Scientist: The target is S-adenosyl-L-homocysteine hydrolase from Erythrobacteraceae, possibly just one domain: MAMLVGAAVPVHAASDYSSAEKLRKLDIMLMVTALRCRHGSQNFQRDYEKFSAAHNVTMQGAAKTLQASYATKAGAKGARRQLDTISVGMANRYGQGHPWLECAELKQVTQNLAADRDSSRLLAAADELLANSRPAKFAMKR

The starting binder is a nanobody: DVQLQESGGGLVQAGGSLRLSCAASGSIDDFILMGWWRQAPGKEREFVARINSLGRIKLADSVKGRFTISIDSAENTLALQMNRLKPEDTAVYYCFALKKNYYWGQGTQVTVSS

Folding the sequences together gives this model.
């Protein structure tokens, strides 16, 4: 039976790669900033662990979706390299601090996300927390 | 439960000033922060400024020295004073508040003509 799934492509299928990427980036951003903030009164590594545990199934699903998407284009080893590229890019982008959140605010956000068992709200959080503000980077000389 | 309404947008010549206001309904006593984001046509939403409940401010590099953010807790309002406006400041400006959830206003258009 050769019916086009795309005749009524679900909105979820059309955005699954984009959604998975946002969730992966959110997870890495929280992990990197938790590591950066670990020295001081606003350490939230334990809150990040709770977040990770609370949303493990959703985050594993996102990783599988990304790997499957990348493997279609680049094979399994290429997919792993693409996932690593995301991790390196996020570490570079957030390693010197979040562009508009300080450690205290990141702690509260991480606590709120860890307490919210409804993983469907993570996409909204990713949209707000990863929304484009210029990454901290050195001035470009031209 | 928190509703945000922006006002103060409009058309202004380059070099001019505008003051945006954001009225909040309901209790806003326990917010983590409030702020302003903007979206120009064809671009992603861009952070502009935010202030937290302790009064700590962050501004985007592109607006430092030109924009000032403040909050009036008694009036439940957030303000953005925009000076020395440039055509690249043209955008819809959105108020937001972060508590447990994220709350956004409907946006107000700012247009800076050269």
């Amino acid at each position: 039976m050769a019916m086009l799934v795309g005749a009524a492509v679900p909105v979820h299928a059309a955005s699954d790669y984009s959604s998975a990427e946002k969730l992966r980036k959110l997870d890495i951003m929280l992990m990197v900033t938790a590591l950066r903030c670990r020295h001081g009164s606003q350490n939230f590594q334990r809150d990040y662990e709770k977040f990770s545990a609370a949303h493990n199934v959703t985050m594993q699903g996102a990783a599988k979706t990304l790997q499957a998407s990348y493997a279609t284009k680049a094979g399994a080893k290429g997919a792993r390299r693409q996932l690593d590229t995301i991790s390196v890019g996020m570490a570079n982008r957030y390693g010197q601090g979040h562009p508009w959140l300080e450690c205290a605010e990141l702690k509260q956000v991480t606590q709120n996300l860890a307490a919210d068992r409804d993983s469907s709200r993570l996409l909204a959080a990713a949209d707000e927390l990863l929304a484009n503000s210029r990454p901290a980077k050195f001035a470009m000389k031209r | 439960d928190v509703q945000l309404q922006e006002s103060g947008g409009g058309l202004v010549q380059a070099g001019g000033s505008l003051r945006l206001s954001c009225a909040a309904s309901g209790s806003i006593d326990d917010f983590i922060l409030m702020g302003w984001w903007r979206q120009a046509p064809g671009k992603e939403r861009e952070f502009v400024a935010r202030i937290n409940s302790l009064g700590r401010i962050k501004l985007a590099d592109s607006v430092k020295g030109r924009f000032t953010i403040s909050i009036d807790s008694a009036e439940n309002t957030l303000a953005l004073q925009m000076n020395r406006l440039k055509p690249e400041d043209t955008a819809v400006y959105y108020c937001f508040a972060l508590k447990k959830n994220y709350y956004w206003g409907q946006g107000t258009q700012v247009t800076v003509s050269s």

Where do they meet?

Colleague: On target helices and neighbouring loops. Numbering each chain sequentially, without an antibody scheme, binder L33, W37, F47, K58 and F96 surround target W100. Binder CDR2 meets the acidic E102 and E105, while binder Y102 and W104 lie against E128. All structures and binding outcomes here are computed predictions, not measurements.

Scientist: Binder R56 in CDR2 forms a salt bridge with target E102, and Y102 in CDR3 rests on A125 and E128. Would the R56H, Y102N mutant bind less well than the starting design?

Colleague: No, it is predicted to bind about as well. H56 has no lasting contact and N102 keeps only E128, so the contacts don't explain the tolerance. The start remains the running best.

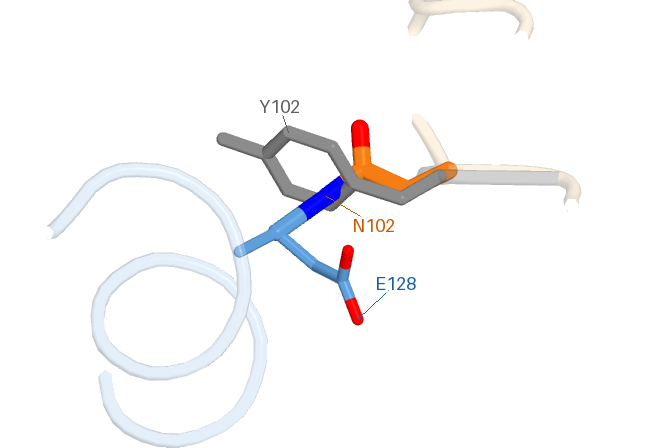
Y102N near target E128, with the old binder overlaid on the new pose, the old side chain gray, the new orange and the target blue. These views use one predicted model apiece and draw its polar contacts as dashes; the text goes by what most predictions agree on, which may be fewer bonds.

Scientist: Binder K58 in CDR2 hydrogen-bonds to the target's H98 backbone and lies against P99 and W100. Does K58R weaken or strengthen the association?

Colleague: It weakens the predicted association, so K58 stays. No reliable pose emerges. The charge is conserved, so perhaps arginine's broader tip fits this loop poorly.

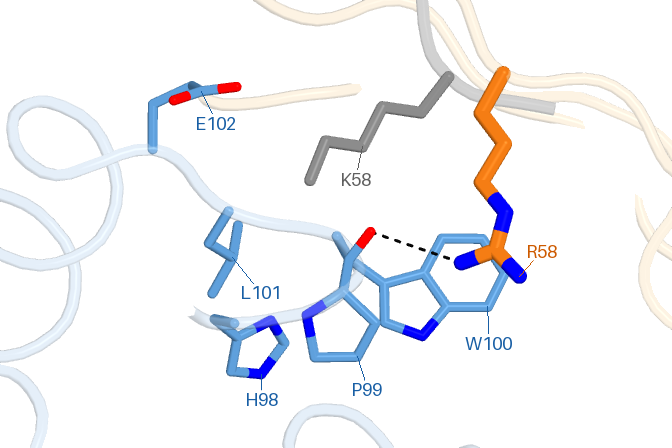
K58R beside target residues H98 through E102.

Scientist: Binder I57 in CDR2 has no regular partner, L98 in CDR3 grazes target V109, and Y102 meets A125 and E128. Do I57T, L98I and Y102F compromise recognition?

Colleague: No, predicted recognition improves greatly, making this the running best. I98 reaches target W100, F102 adds L129, and T57 stays unengaged. Binder R50 also settles against E102. Closer hydrophobic packing may help, but no single mutation can take credit.

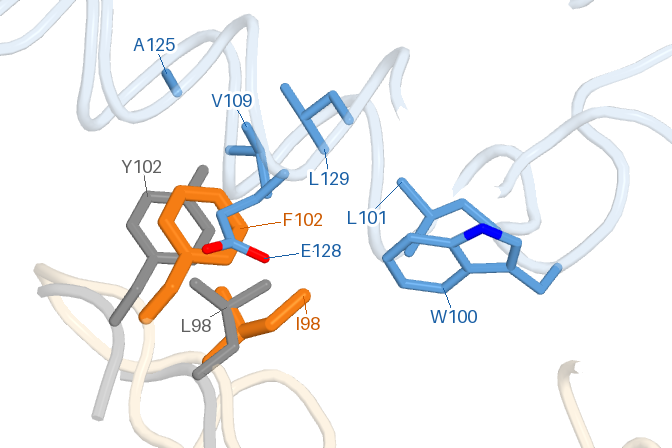
Y102F and L98I with target W100, V109, A125, E128 and L129.

Scientist: In CDR2, binder L54 lacks a stable contact and R56 pairs with target E102. After L54D and R56N, is binding more or less avid?

Colleague: More avid, the predictions say, and both carry forward. Neither new residue holds the target, while E102 now pairs with binder K58 and leaves R50. The altered charge may rearrange the loop's interactions.

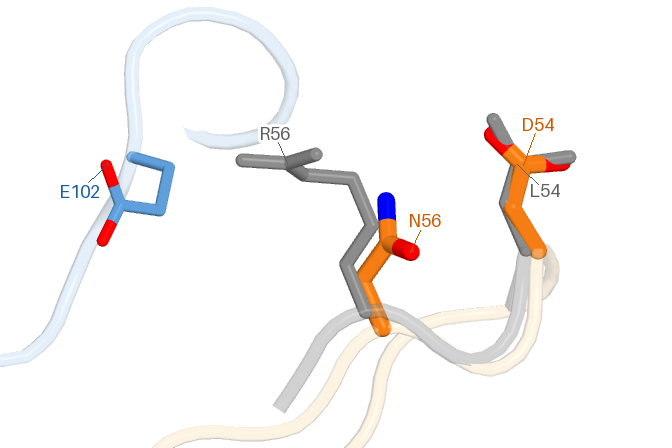
R56N and L54D with target E102.

Scientist: Binder I28 in CDR1 makes no consistent contact. Would I28V bind less well than the running best?

Colleague: No, about as well in the model, and I28 stays. Valine is also unengaged, which may explain the tolerance, although binder I32 loses target V109.

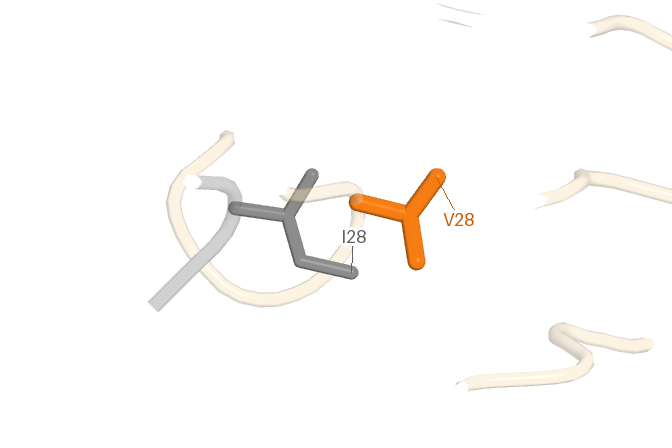
I28V, with no target residue near enough to draw.

Scientist: Binder F102 lies against target A125, E128 and L129. Does restoring tyrosine with F102Y weaken or strengthen the association?

Colleague: It strengthens the computed association and joins the running best. The ring keeps the same partners, binder K100 approaches the similarly charged target R121, and W104 loses its packing against E128. None of that explains the gain, though the hydroxyl may suit this partly polar surface. The earlier improvement probably owes more to I57T or L98I than to Y102F.

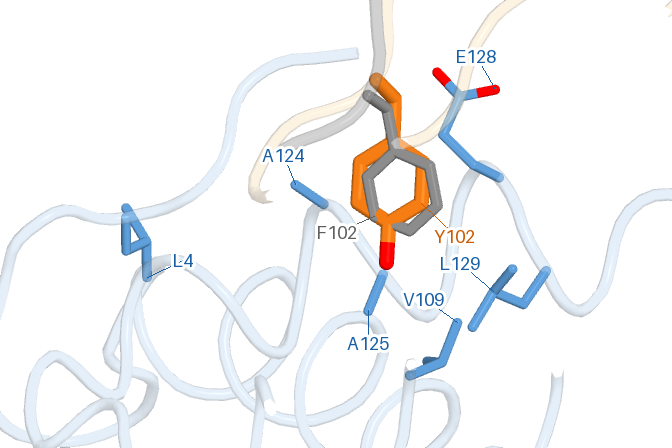
F102Y among target residues including A124, A125, E128 and L129.

Scientist: With binder Y102 on that same helical patch, does enlarging it through Y102W compromise recognition?

Colleague: Yes, predicted recognition suffers badly, so tyrosine stays. Tryptophan trades target A125 for W100, and binder K58 loses a hydrogen bond to the P99 backbone. The larger ring may be unable to sit where tyrosine does.

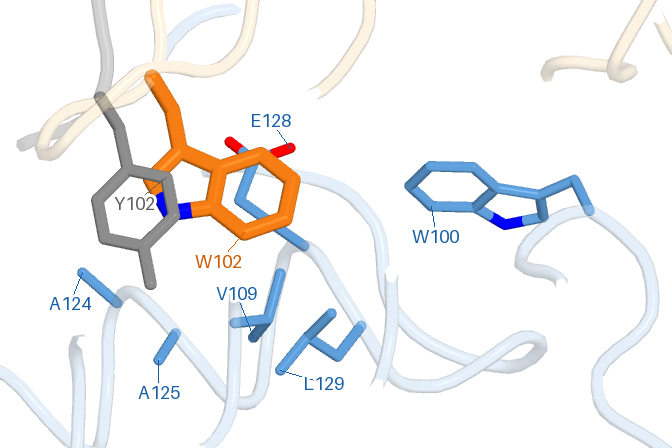
Y102W with target W100, A125, E128 and L129.

Scientist: Binder R50 in CDR2 hydrogen-bonds to the target's W100 backbone and forms a salt bridge with E105. Framework F96 touches W100, and N101 in CDR3 brushes R121. After R50G, F96G and N101R, is binding more or less avid?

Colleague: Far less avid, by prediction, so none is kept. The pose moves, both glycines give up W100, the E105 bridge disappears, and R101 presses against positive R121. Lost packing, lost polar bonds and repulsion could all contribute.

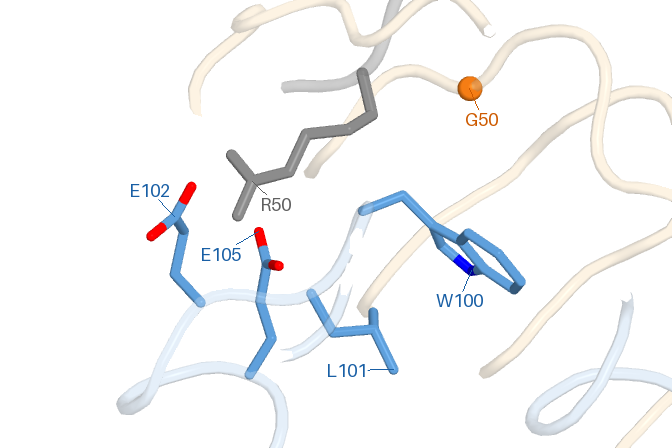
R50G with target W100, L101, E102 and E105.

Scientist: Binder K100 in CDR3 sits near target R121, and Y102 covers A125, E128 and L129. Would the K100L, Y102F mutant bind less well?

Colleague: Yes, it is expected to bind far less well, and is dropped. L100 only skims target N112 and F102 keeps the ring's partners, but binder L33 loses W100 and K58 loses its P99 hydrogen bond. Removing an apparent repulsion guarantees nothing, though the missing hydroxyl may share the blame.

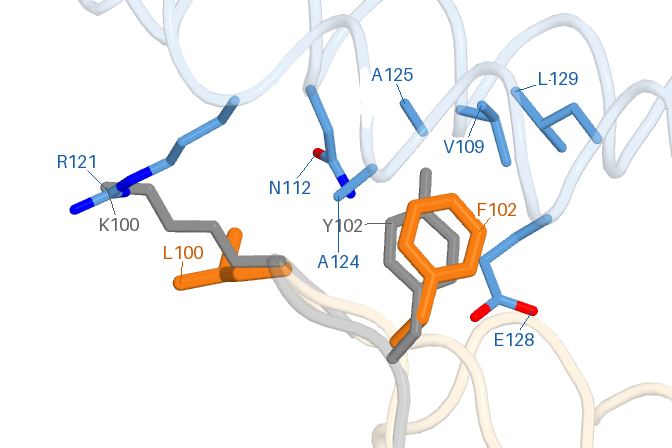
Y102F and K100L with target N112, R121, A125, E128 and L129.

Scientist: Binder F96 rests on target W100, K99 in CDR3 makes a backbone hydrogen bond with N112, and N101 grazes R121. Do F96W, K99E and N101H weaken or strengthen the association?

Colleague: They weaken it in the model, leaving the running best unchanged. W96 still meets target W100, but binder I98 no longer does. E99 and H101 only brush N112 and R121, respectively. Crowding around W100 or the lost hydrogen bond could be responsible.

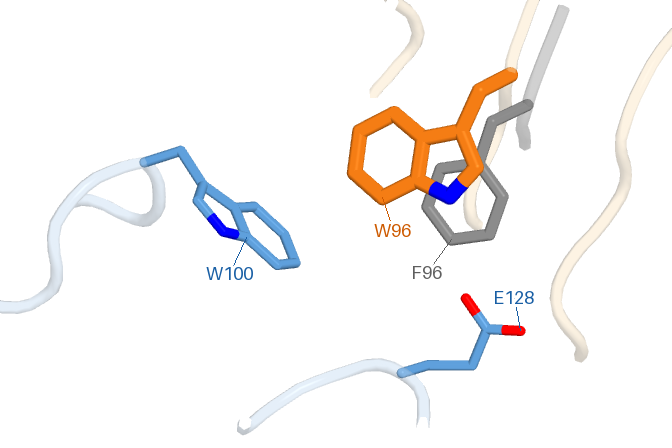
F96W with target W100 and E128.

Scientist: Binder K58 now hydrogen-bonds to the backbone of target P99. Does K58Y compromise recognition?

Colleague: Yes, severely in the predictions, so lysine stays. The mutant has no dependable pose. Since arginine also fares worse, this loop may favor a slender chain ending in a compact amine.

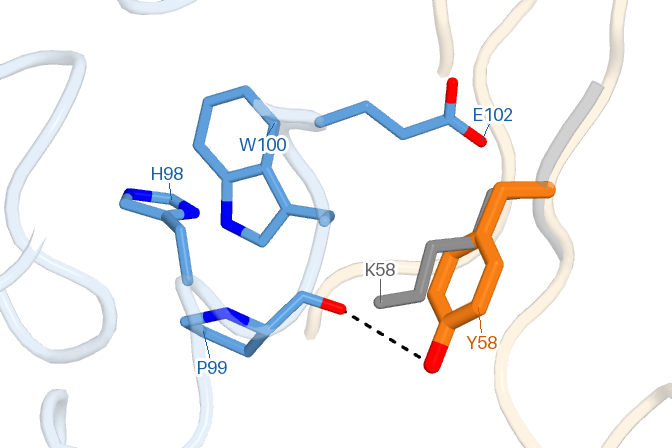
K58Y with target H98, P99, W100 and E102.

Scientist: Binder D54 has no persistent target partner. After the reversion D54L, is binding more or less avid?

Colleague: Less avid, as modelled, so D54 stays. Leucine finds no partner either. This isolates a benefit of aspartate that contacts don't explain, perhaps involving loop shape or charge.

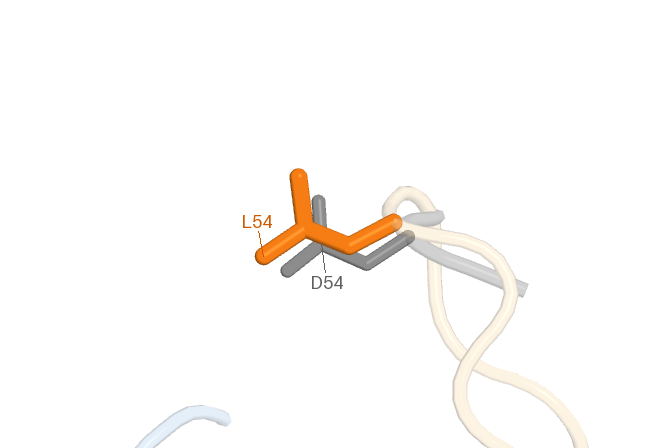
D54L, with no target residue close enough to show.

Scientist: Binder R50 holds target W100 and E105, while Y102 lies on A125, E128 and L129. Would the R50L, Y102K mutant bind less well than the running best?

Colleague: Yes, predicted binding is far poorer, and neither is kept. The pose is too uncertain to read. Leucine cannot make arginine's polar bonds and lysine lacks a ring, so either could matter.

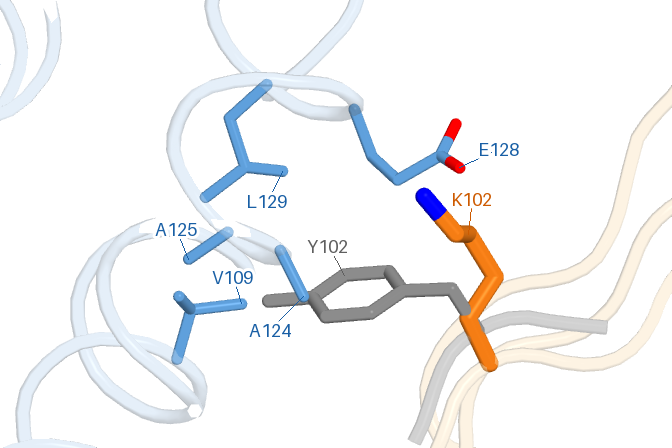
Y102K overlaid on the earlier design's pose, with target A125, E128 and L129.

Scientist: Suppose only binder R50 changes, with its bonds to target W100 and E105 at stake. Does R50W weaken or strengthen the association?

Colleague: It greatly weakens the predicted association, so R50 stays. No convincing pose appears. Like glycine and leucine, tryptophan lacks the positive charge to pair with E105, a plausible common cause.

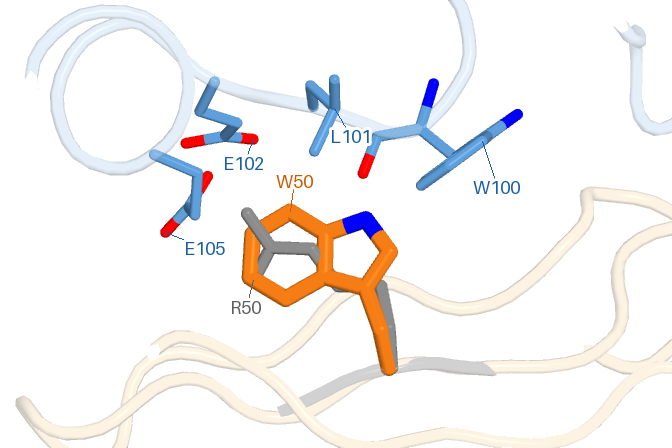
R50W overlaid on the earlier design's pose, with target W100, L101, E102 and E105.

Scientist: Binder L33 in CDR1 nestles against target W100 and E105. Does L33P compromise recognition?

Colleague: Yes, computed recognition falls sharply, and leucine stays. The mutant's placement is unresolved. Proline may both remove packing and distort the backbone.

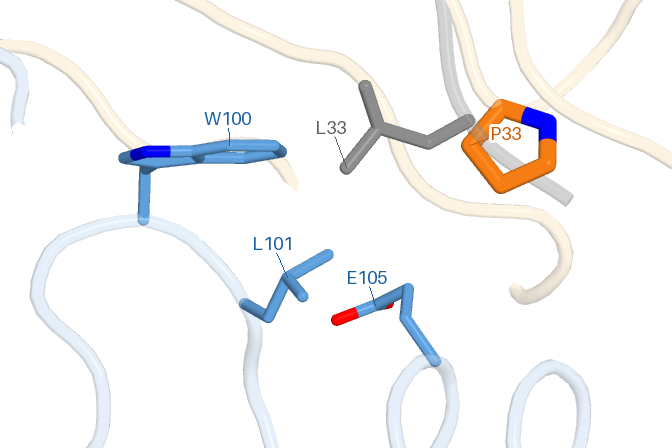
L33P overlaid on the earlier design's pose, with target W100, L101 and E105.

Scientist: Which design is best overall?

Colleague: The one carrying L54D, R56N, I57T and L98I, with Y102 restored: DVQLQESGGGLVQAGGSLRLSCAASGSIDDFILMGWWRQAPGKEREFVARINSDGNTKLADSVKGRFTISIDSAENTLALQMNRLKPEDTAVYYCFAIKKNYYWGQGTQVTVSS

It is predicted to bind far better than the start, with a confidently modelled interface.

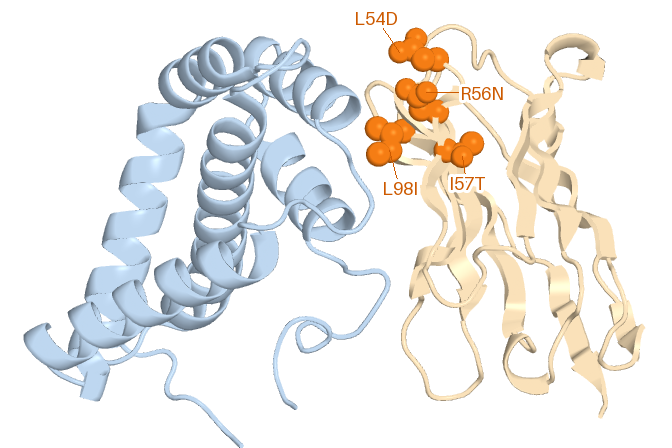
The final complex, with the target pale blue, the binder pale orange and side chains differing from the start as orange spheres.

Scientist: What does this target want from a binder?

Colleague: The predictions favor hydrophobic side chains around target W100, supplied by binder L33, W37, F47, F96 and I98. They favor arginine at binder 50 to bridge the W100 backbone and E105, lysine at 58 for the P99 backbone, and tyrosine at 102 against A125, E128 and L129. Binder I32 adds helix packing, while N52, K99 and W104 hydrogen-bond to target E105, N112 and E128, respectively. Aspartate is preferred over leucine at binder 54, even without steady contact.

On the binder, they argue against removing the charge at 50, bulkier residues at 58, proline at 33, and phenylalanine or especially tryptophan at 102. Changes at 96 and 99 through 101 deserve caution, though that evidence comes only from combined mutations.